# Reshaping a nanobody interface against a DjlA domain protein

The target is a co-chaperone DjlA N-terminal domain-containing protein from Nostocales, and the sequence used here may be just one domain of it. The site is mostly helical, with hydrophobic side chains lying beside acidic ones.

Target sequence: MLKSLQSFLGVLSQPESHQDEREATIELMIMTMYVDKSLKLAEDDVINQYLSHITWESPLTIEQYLGKATARVRASLSDAEKRKTLLEEINTKFSSREVKQQALKACHNLAAADGDLISEEKEFLDTVAQVFQVG

Starting nanobody (VHH): QVQLVESGGGLVQAEGSLRLSCLVSGDIFYIFSMGWYRQAPGKQREFVARIFLGGIPVYADSVRGRFTISKDNSKKTLYLQMGSLQPEDTAVYYCRLLGRGEYWGQGTQVTVSS

Modelled complex:
Amino acid sequence: MLKSLQSFLGVLSQPESHQDEREATIELMIMTMYVDKSLKLAEDDVINQYLSHITWESPLTIEQYLGKATARVRASLSDAEKRKTLLEEINTKFSSREVKQQALKACHNLAAADGDLISEEKEFLDTVAQVFQVG
Amino acid sequence: QVQLVESGGGLVQAEGSLRLSCLVSGDIFYIFSMGWYRQAPGKQREFVARIFLGGIPVYADSVRGRFTISKDNSKKTLYLQMGSLQPEDTAVYYCRLLGRGEYWGQGTQVTVSS
């Protein structure tokens, strides 16, 4: 679990990685964490581990960005159509199918951080795979 | 260098209250999550409360309803309001911060007498 996330973090920290993909990955991870409304310590630890290694190239501080991203995610929780619209916006930020596949795998590892996936997490990740056309 | 300085610990009678503070100082670039942990004599350090990324508080079952975690971003200070204290709450309380790294304070002793 942690090894595949650490491998993906290495890819996003490479000089070829773009800020848009870092932001998209963060937003996707926040969506994954909030999907079942049961916030878990293990998931928070995984996201914080990712953030501790991230390269950040923005006029916004990462803390300012996290506030904006969390607000966007929480606003999307009101219905499935809003969630899918946000996913479609996130999808446009990834440069390749390979990065999308790695981002989806990272979200699977995040959701499974403290045990088996619940039905809401599985359904959400299936939706992500469908929107990203991976998987 | 980043420093976490806890204060507000002490001796209190059962059913009493204390407020712990944790001041973050130094050249810290980001603050992602902050929380409180505690360690009783002869036991391992255990989770008490955390403010998740995005501002949502989460509590250990043993303190839910009695303790309240909060932070003041402008003062870079984390708080733990502890009410209805019991002798089982006796421990050294540690502030933890997750940012560009993981940081811990030195701890503050809370002793609850019966």

Residues are numbered sequentially along each chain, not by an antibody scheme, and belong to the binder unless marked as the target's. All structures, and every judgment of whether a change strengthens, weakens or preserves binding, are computed rather than measured.

At the start, R50 in CDR2 forms salt bridges with target D44 and D45, while F52, I56 and V58 gather around target L39. F32 in CDR1 and L53 in CDR2 meet a hydrophobic patch around target L51. Each step alters the working design, meaning the best design so far, and is compared with it.

## Step 1: F52D/L98F

F52 rests against target L39, K40, L41 and D44, and L98 in CDR3 against target N48. The predicted effect of F52D/L98F on binding is strongly negative. No reliable pose emerges, but an aspartate near target D44 plausibly trades hydrophobic contact for charge repulsion.

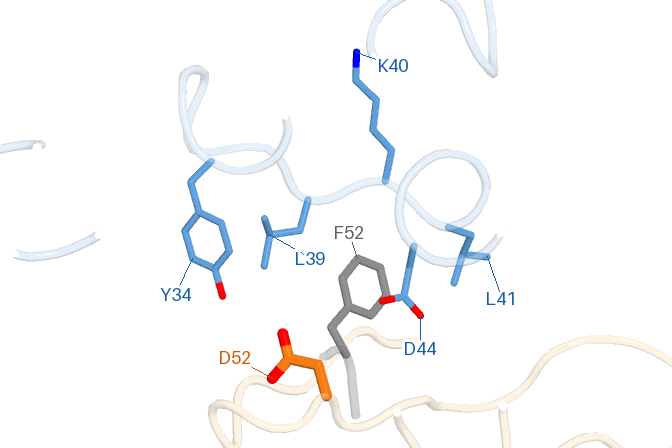
F52D, laid onto the earlier pose, with the old side chain gray, the new one orange and target L39, L41 and D44 among the blue residues. Only one of the repeated predictions is pictured each time, with dashes for its possible hydrogen bonds; the text goes by what most predictions agree on, which may be fewer bonds.

## Step 2: F52Y/G54D

F52 again gives up its place by target L39 and L41, and G54, which grazes target T70, becomes aspartate. The substitutions sharply reduce predicted affinity. The binder cannot be placed with confidence; the added hydroxyl or an acid in place of flexible glycine could be responsible.

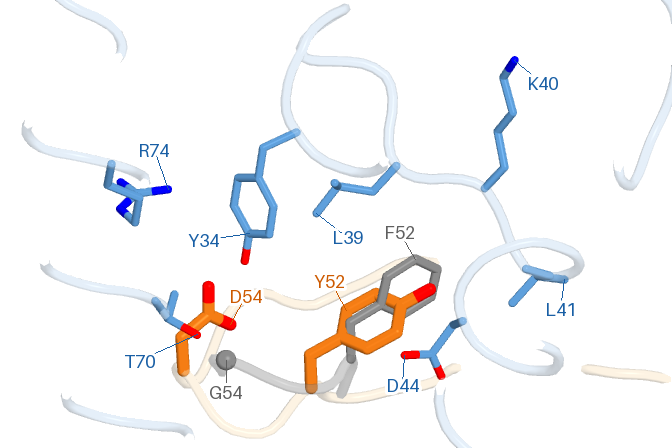
F52Y/G54D, laid onto the earlier pose, near target L39, D44, T70 and R74.

## Step 3: F32Y/L53Y/I56Y

F32 touches target L51 and I62; L53 touches target I47, L51 and L66; I56 touches target Y34 and L39. Carrying three tyrosines here, the nanobody is expected to bind far more weakly than the working design. Its pose is uncertain, and these largely nonpolar surfaces may not accommodate the extra bulk and hydroxyls.

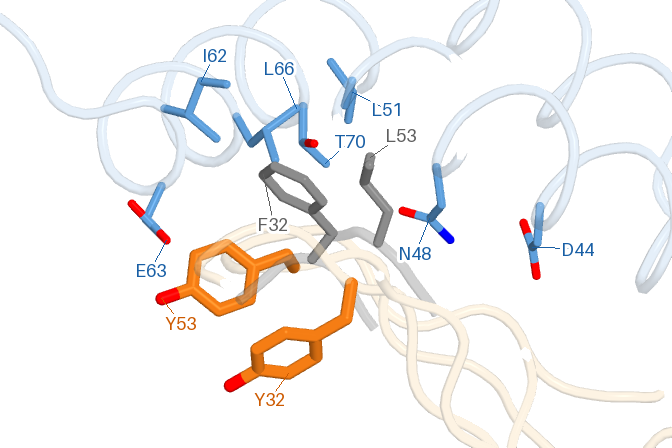
L53Y and F32Y beside target L51, I62 and L66.

## Step 4: F29R/F32L

F29 in CDR1 has no steady contact, whereas F32 lies on target L51 and I62. With F29R/F32L, modelled binding deteriorates. There is no dependable pose to inspect, though leucine may cover the patch less fully than the ring.

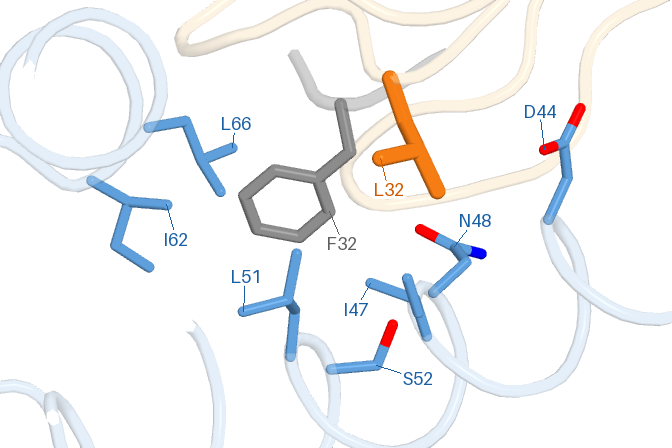
F32L beside target N48, L51 and I62.

## Step 5: F52L/G99A/R100P

F52 spans target L39 to L41 and D44, while G99 and R100 in CDR3 only brush the area of target S52. Swapped into the working design, these changes leave predicted binding about the same and are not kept.

L52 retains only target D44, P100 settles on target S52, and L53 loses target L66. The ring at position 52 appears dispensable, at least in this combination.

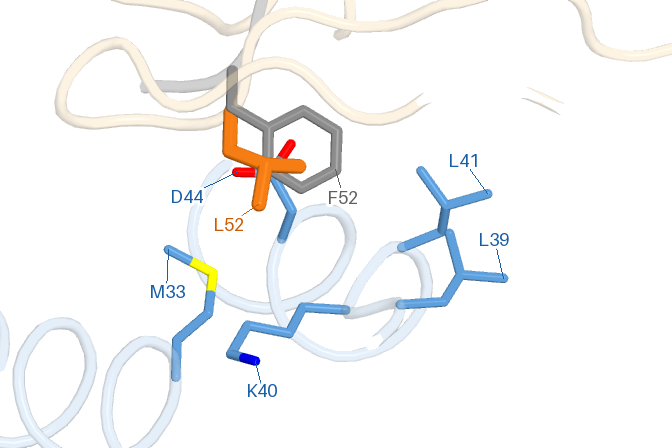
F52L beside target L39, L41 and D44.

## Step 6: Y30L/R100T

Y30 in CDR1 leans on target I62, and R100 skims target S52 and I54. The computed effect of Y30L/R100T on binding is positive, and the variant becomes the working design.

L30 has no steady partner, but T100 sits against target S52. F52 gains target M33, and L53 exchanges target L66 for N48. A compact threonine may fit the helix better than arginine, although the two substitutions cannot be separated.

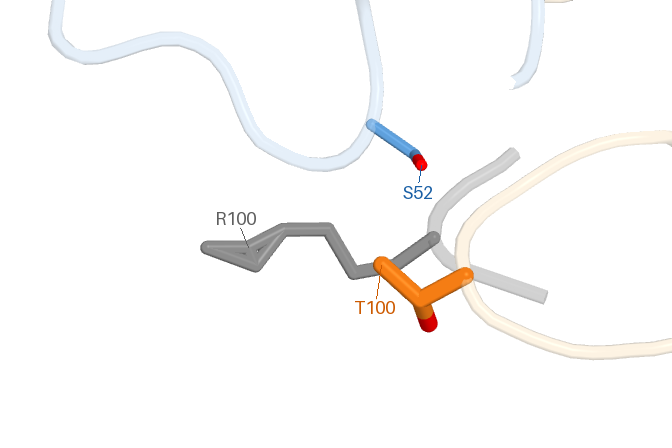
R100T beside target S52, with the old binder laid onto the new pose.

## Step 7: F29W/I56M/R96N

I56 now contacts target Y34, L39 and R74, while F29 lightly touches target E63 and R96 target D45. The substitutions greatly reduce modelled affinity and leave the pose unresolved. Losing either the branched shape of I56 or a positive charge near the acidic patch might explain this.

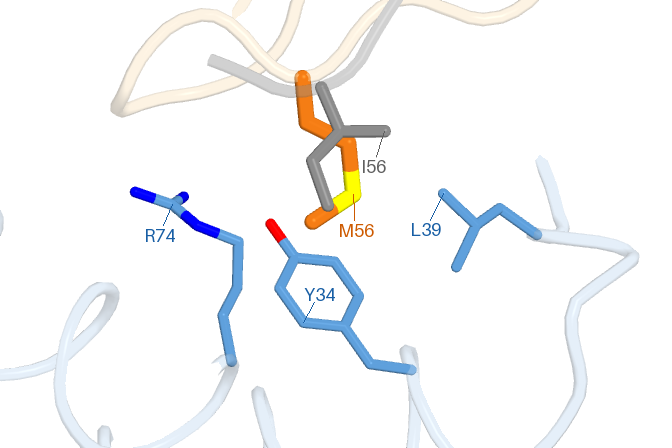
I56M, laid onto the earlier pose, near target Y34, L39 and R74.

## Step 8: F29R/F52I

F29 just reaches target E63, and F52 covers target M33, L39, K40, L41 and D44. Carrying F29R/F52I, the nanobody is predicted to be a much weaker binder. No trustworthy pose shows why, and since leucine was tolerated in step 5, loss of the ring at 52 is an incomplete explanation.

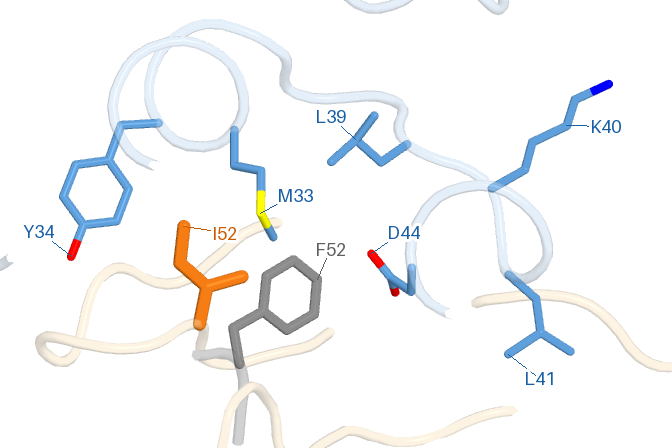
F52I beside target M33, L39, L41 and D44.

## Step 9: F29M/F52W/L53F

F29 sits at the margin by target E63. F52 lies along target L39 to L41, and L53 against target I47, N48 and L51. With all three replaced, computed binding deteriorates severely. The placement is unreliable, but enlarging two adjacent CDR2 residues could crowd the interface.

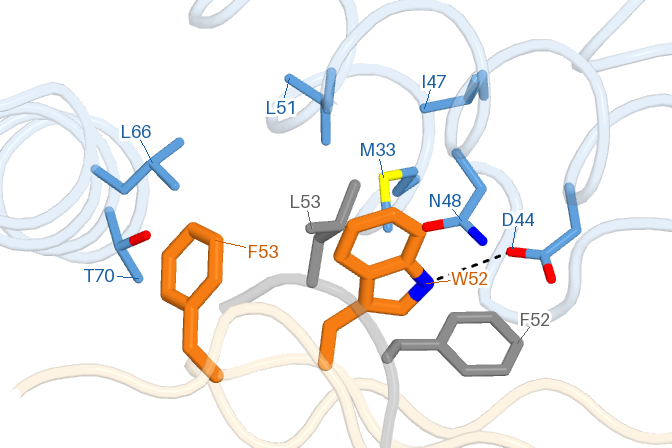
F52W and L53F beside target M33, D44, I47 and L51.

## Step 10: F29R/F32H

F29 grazes target E63, and F32 now rests on target L51 and S52. Introduced into the working design, F29R/F32H badly impairs predicted binding. No clear pose results; histidine may be too polar to stand in for phenylalanine against a leucine.

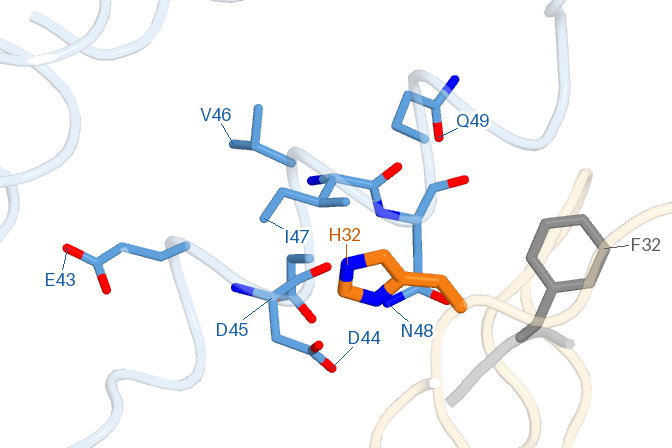
F32H, laid onto the earlier pose, near target D44, I47 and N48.

## Step 11: I31N/F52V

I31 in CDR1 contacts target I62, E63 and L66, and F52 still covers target M33, L39 to L41 and D44. The predicted effect of I31N/F52V on binding is positive, so both are carried forward.

N31 forms hydrogen bonds with target E63, including its backbone, and touches target G67. I28 and F29 also engage target E63, the latter through a backbone hydrogen bond. V52 keeps only target D44, and some contacts with target N48 and S52 disappear. The new CDR1 bonds may outweigh those losses, or the smaller valine may let the binder settle differently.

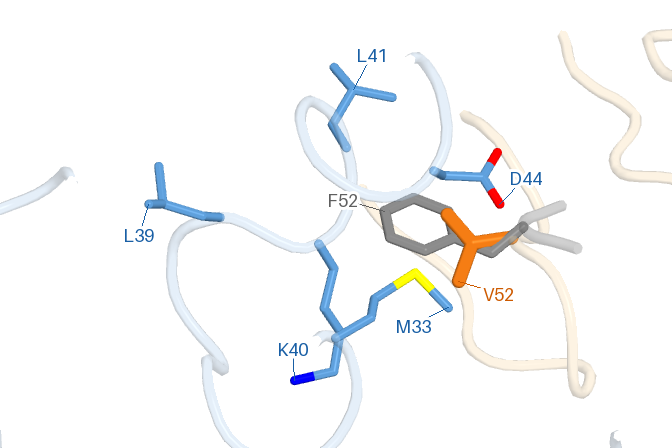
F52V beside target M33, L39, L41 and D44.

## Step 12: F29Y/R50Y

F29 lies against target E63 and Q64. R50 touches target L41 and pairs with target D44 and D45. The substitutions steeply reduce computed affinity.

Y29 preserves the contacts of F29, whereas Y50 keeps target L41 but loses both salt bridges. N31 also loses a backbone hydrogen bond to target E63. The missing charge pairing is the likeliest cause.

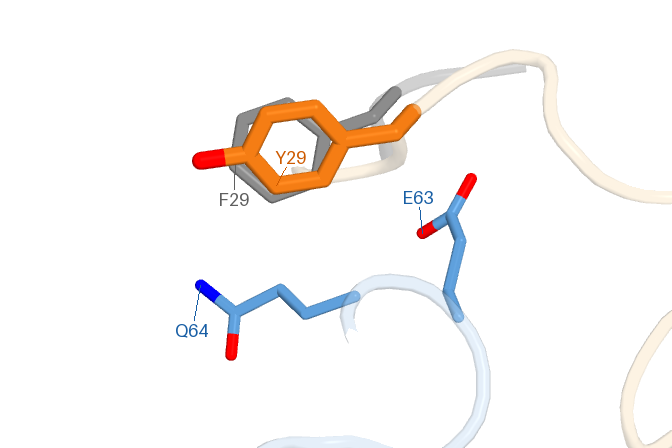
F29Y beside target E63 and Q64.

## Step 13: F32Y/L53Y

F32 now meets target I62, E63 and L66. L53 touches target I47 and L66, with backbone hydrogen bonds to target Y34 and D44. Carrying F32Y/L53Y, the nanobody is expected to bind much less tightly.

Y53 reaches more of the target and hydrogen bonds to its N48, but the bond to target D44 goes, as does that between S33 and target N48. Y32 loses target I62, and F29 loses its packing. The tyrosines seem to gain contacts at their neighbours' expense.

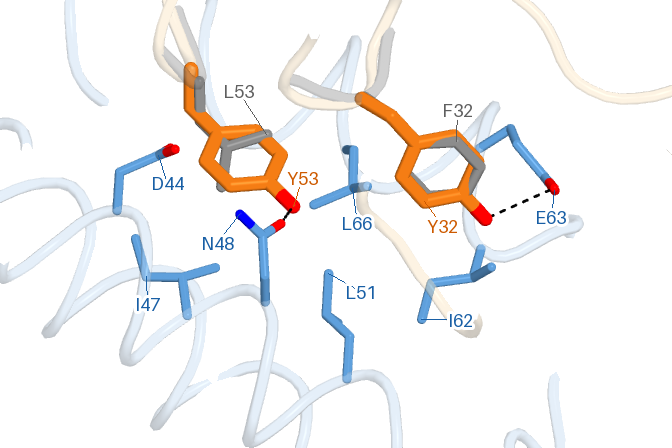
L53Y and F32Y beside target N48, I62, E63 and L66.

## Step 14: I28N/N31H

I28 leans on target E63, and N31 hydrogen bonds to it. With I28N/N31H, modelled binding deteriorates. N28 has no stable contact, H31 hardly reaches target E63, and F29 lets go of target E63 and Q64. This suggests that the CDR1 contacts support one another in this pose.

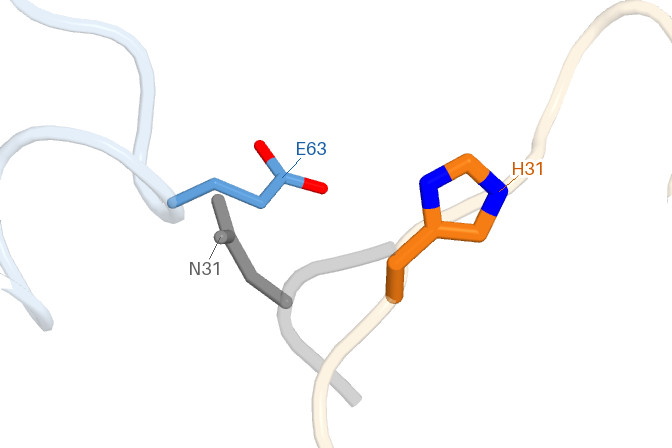
N31H beside target E63, with the old binder laid onto the new pose.

## Step 15: F29R/L30Y/V52I

F29 and L30 both make backbone hydrogen bonds to target E63, and V52 touches target D44. Swapped into the working design, F29R/L30Y/V52I boosts predicted binding, and all three are kept.

The pose shifts. The CDR1 hydrogen bonds to target E63 vanish, and R29 only skims target T61 and I62. Instead, Y30 meets target W56, I52 adds target L39, F32 gains target N48 and S52, and L53 gains target I30. Broader packing plausibly repays the lost bonds. This variant differs from that of step 8 only at positions 30 and 31, so those residues evidently shape how a design with R29 and I52 fares.

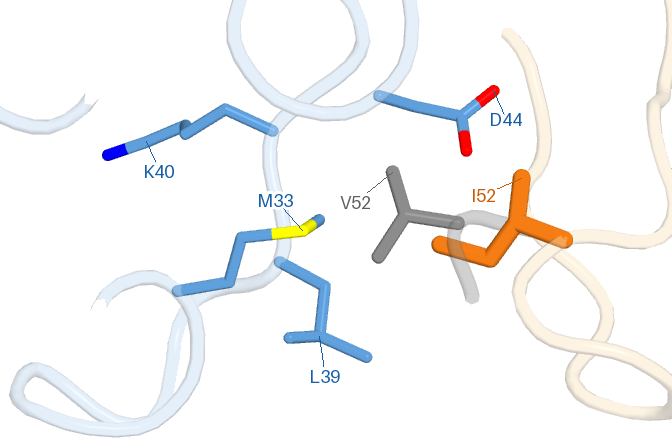
V52I beside target M33, L39, K40 and D44.

## Step 16: F32L/I52F/I56T

F32 covers target N48, L51, S52 and I62, while I52 and I56 share target L39. The modelled effect of the three substitutions on binding is strongly negative. With no settled pose the cause is open, but smaller residues at 32 and 56 could thin both hydrophobic patches.

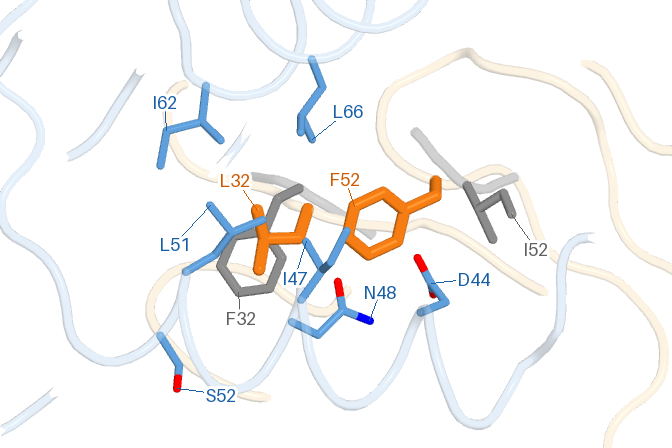
F32L and I52F, laid onto the earlier pose, near target D44, N48, L51 and I62.

## Step 17: F32L/S33G

F32 occupies the patch around target L51, and S33 makes slight contact with target N48. The substitutions greatly reduce predicted affinity, and no convincing pose is found. Removing the ring may cost packing, while glycine may loosen the loop.

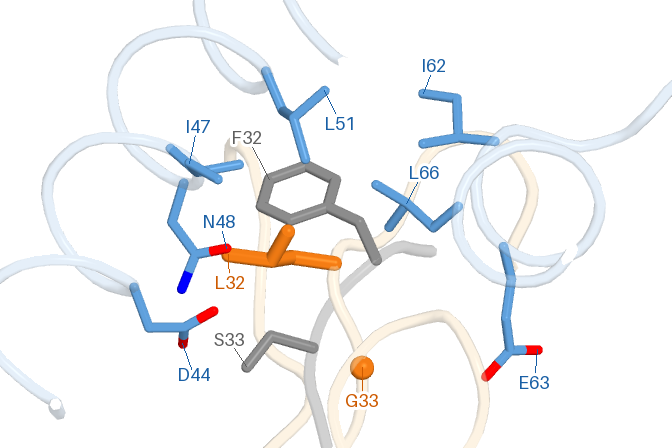
F32L/S33G, laid onto the earlier pose, near target D44, N48, L51 and I62.

## Step 18: Y30L/R50N/G54Y

Y30 rests on target W56, R50 bridges target D44 and D45, and G54 brushes target E63, L66 and G67. Carrying these substitutions, the nanobody is predicted to be a far weaker binder. Its placement is uncertain. Losing the salt bridges would echo step 12, though the other two changes may also contribute.

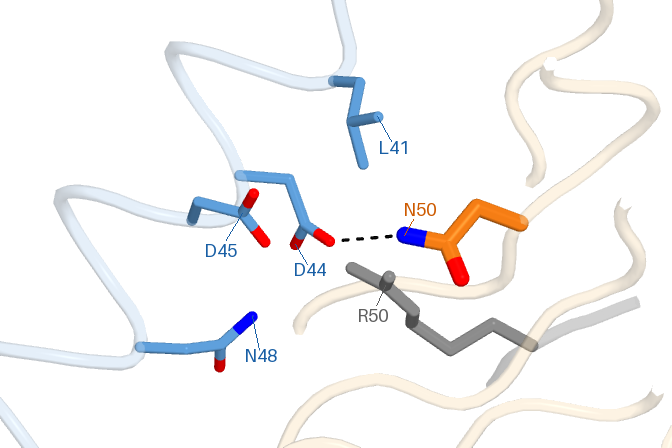
R50N beside target L41, D44, D45 and N48.

## The resulting design: F29R/I31N/F52I/R100T

The best design overall comes from step 15 and is predicted to bind far better than the start, with a confidently modelled interface. Position 30 has returned to its original tyrosine.

Final sequence: QVQLVESGGGLVQAEGSLRLSCLVSGDIRYNFSMGWYRQAPGKQREFVARIILGGIPVYADSVRGRFTISKDNSKKTLYLQMGSLQPEDTAVYYCRLLGTGEYWGQGTQVTVSS

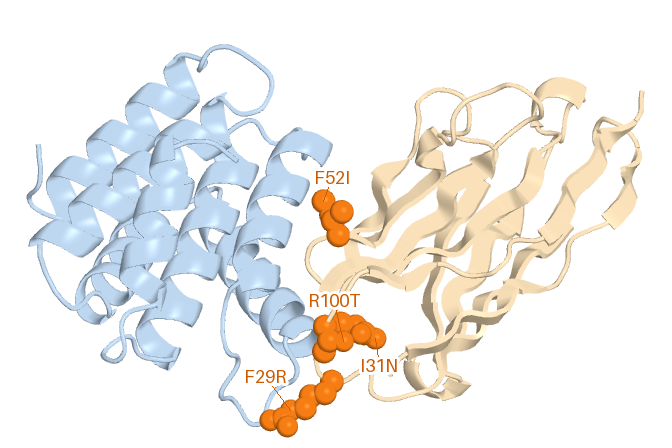
The whole final complex, with the target pale blue, the binder pale orange and side chains that differ from the start as orange spheres.

## What this target wants from a binder

The predictions favor a positive charge flanked by hydrophobic contacts. Arginine at 50 pairs with target D44 and D45. On one side, I52 and I56 cover target L39, and V58 and framework F47 cover target L41. On the other, F32 lies over target L51 and I62, and Y30 meets target W56. L53 fits against target I30, M33 and T70, L98 touches target N48, and framework K71 forms a salt bridge with target E63.

Position 52 accepts medium or small aliphatic side chains when the rest of the sequence suits them. Asparagine at 31 and threonine at 100 belong to favored combinations, though neither is tested alone.

The predictions disfavor variants that remove the charge at 50, replace F32 or I56, put aromatic rings at 53, or give G54 a side chain. Because every step combines substitutions, these are recurring patterns rather than isolated effects, and a substitution from a poor combination can merit another try once its neighbours change.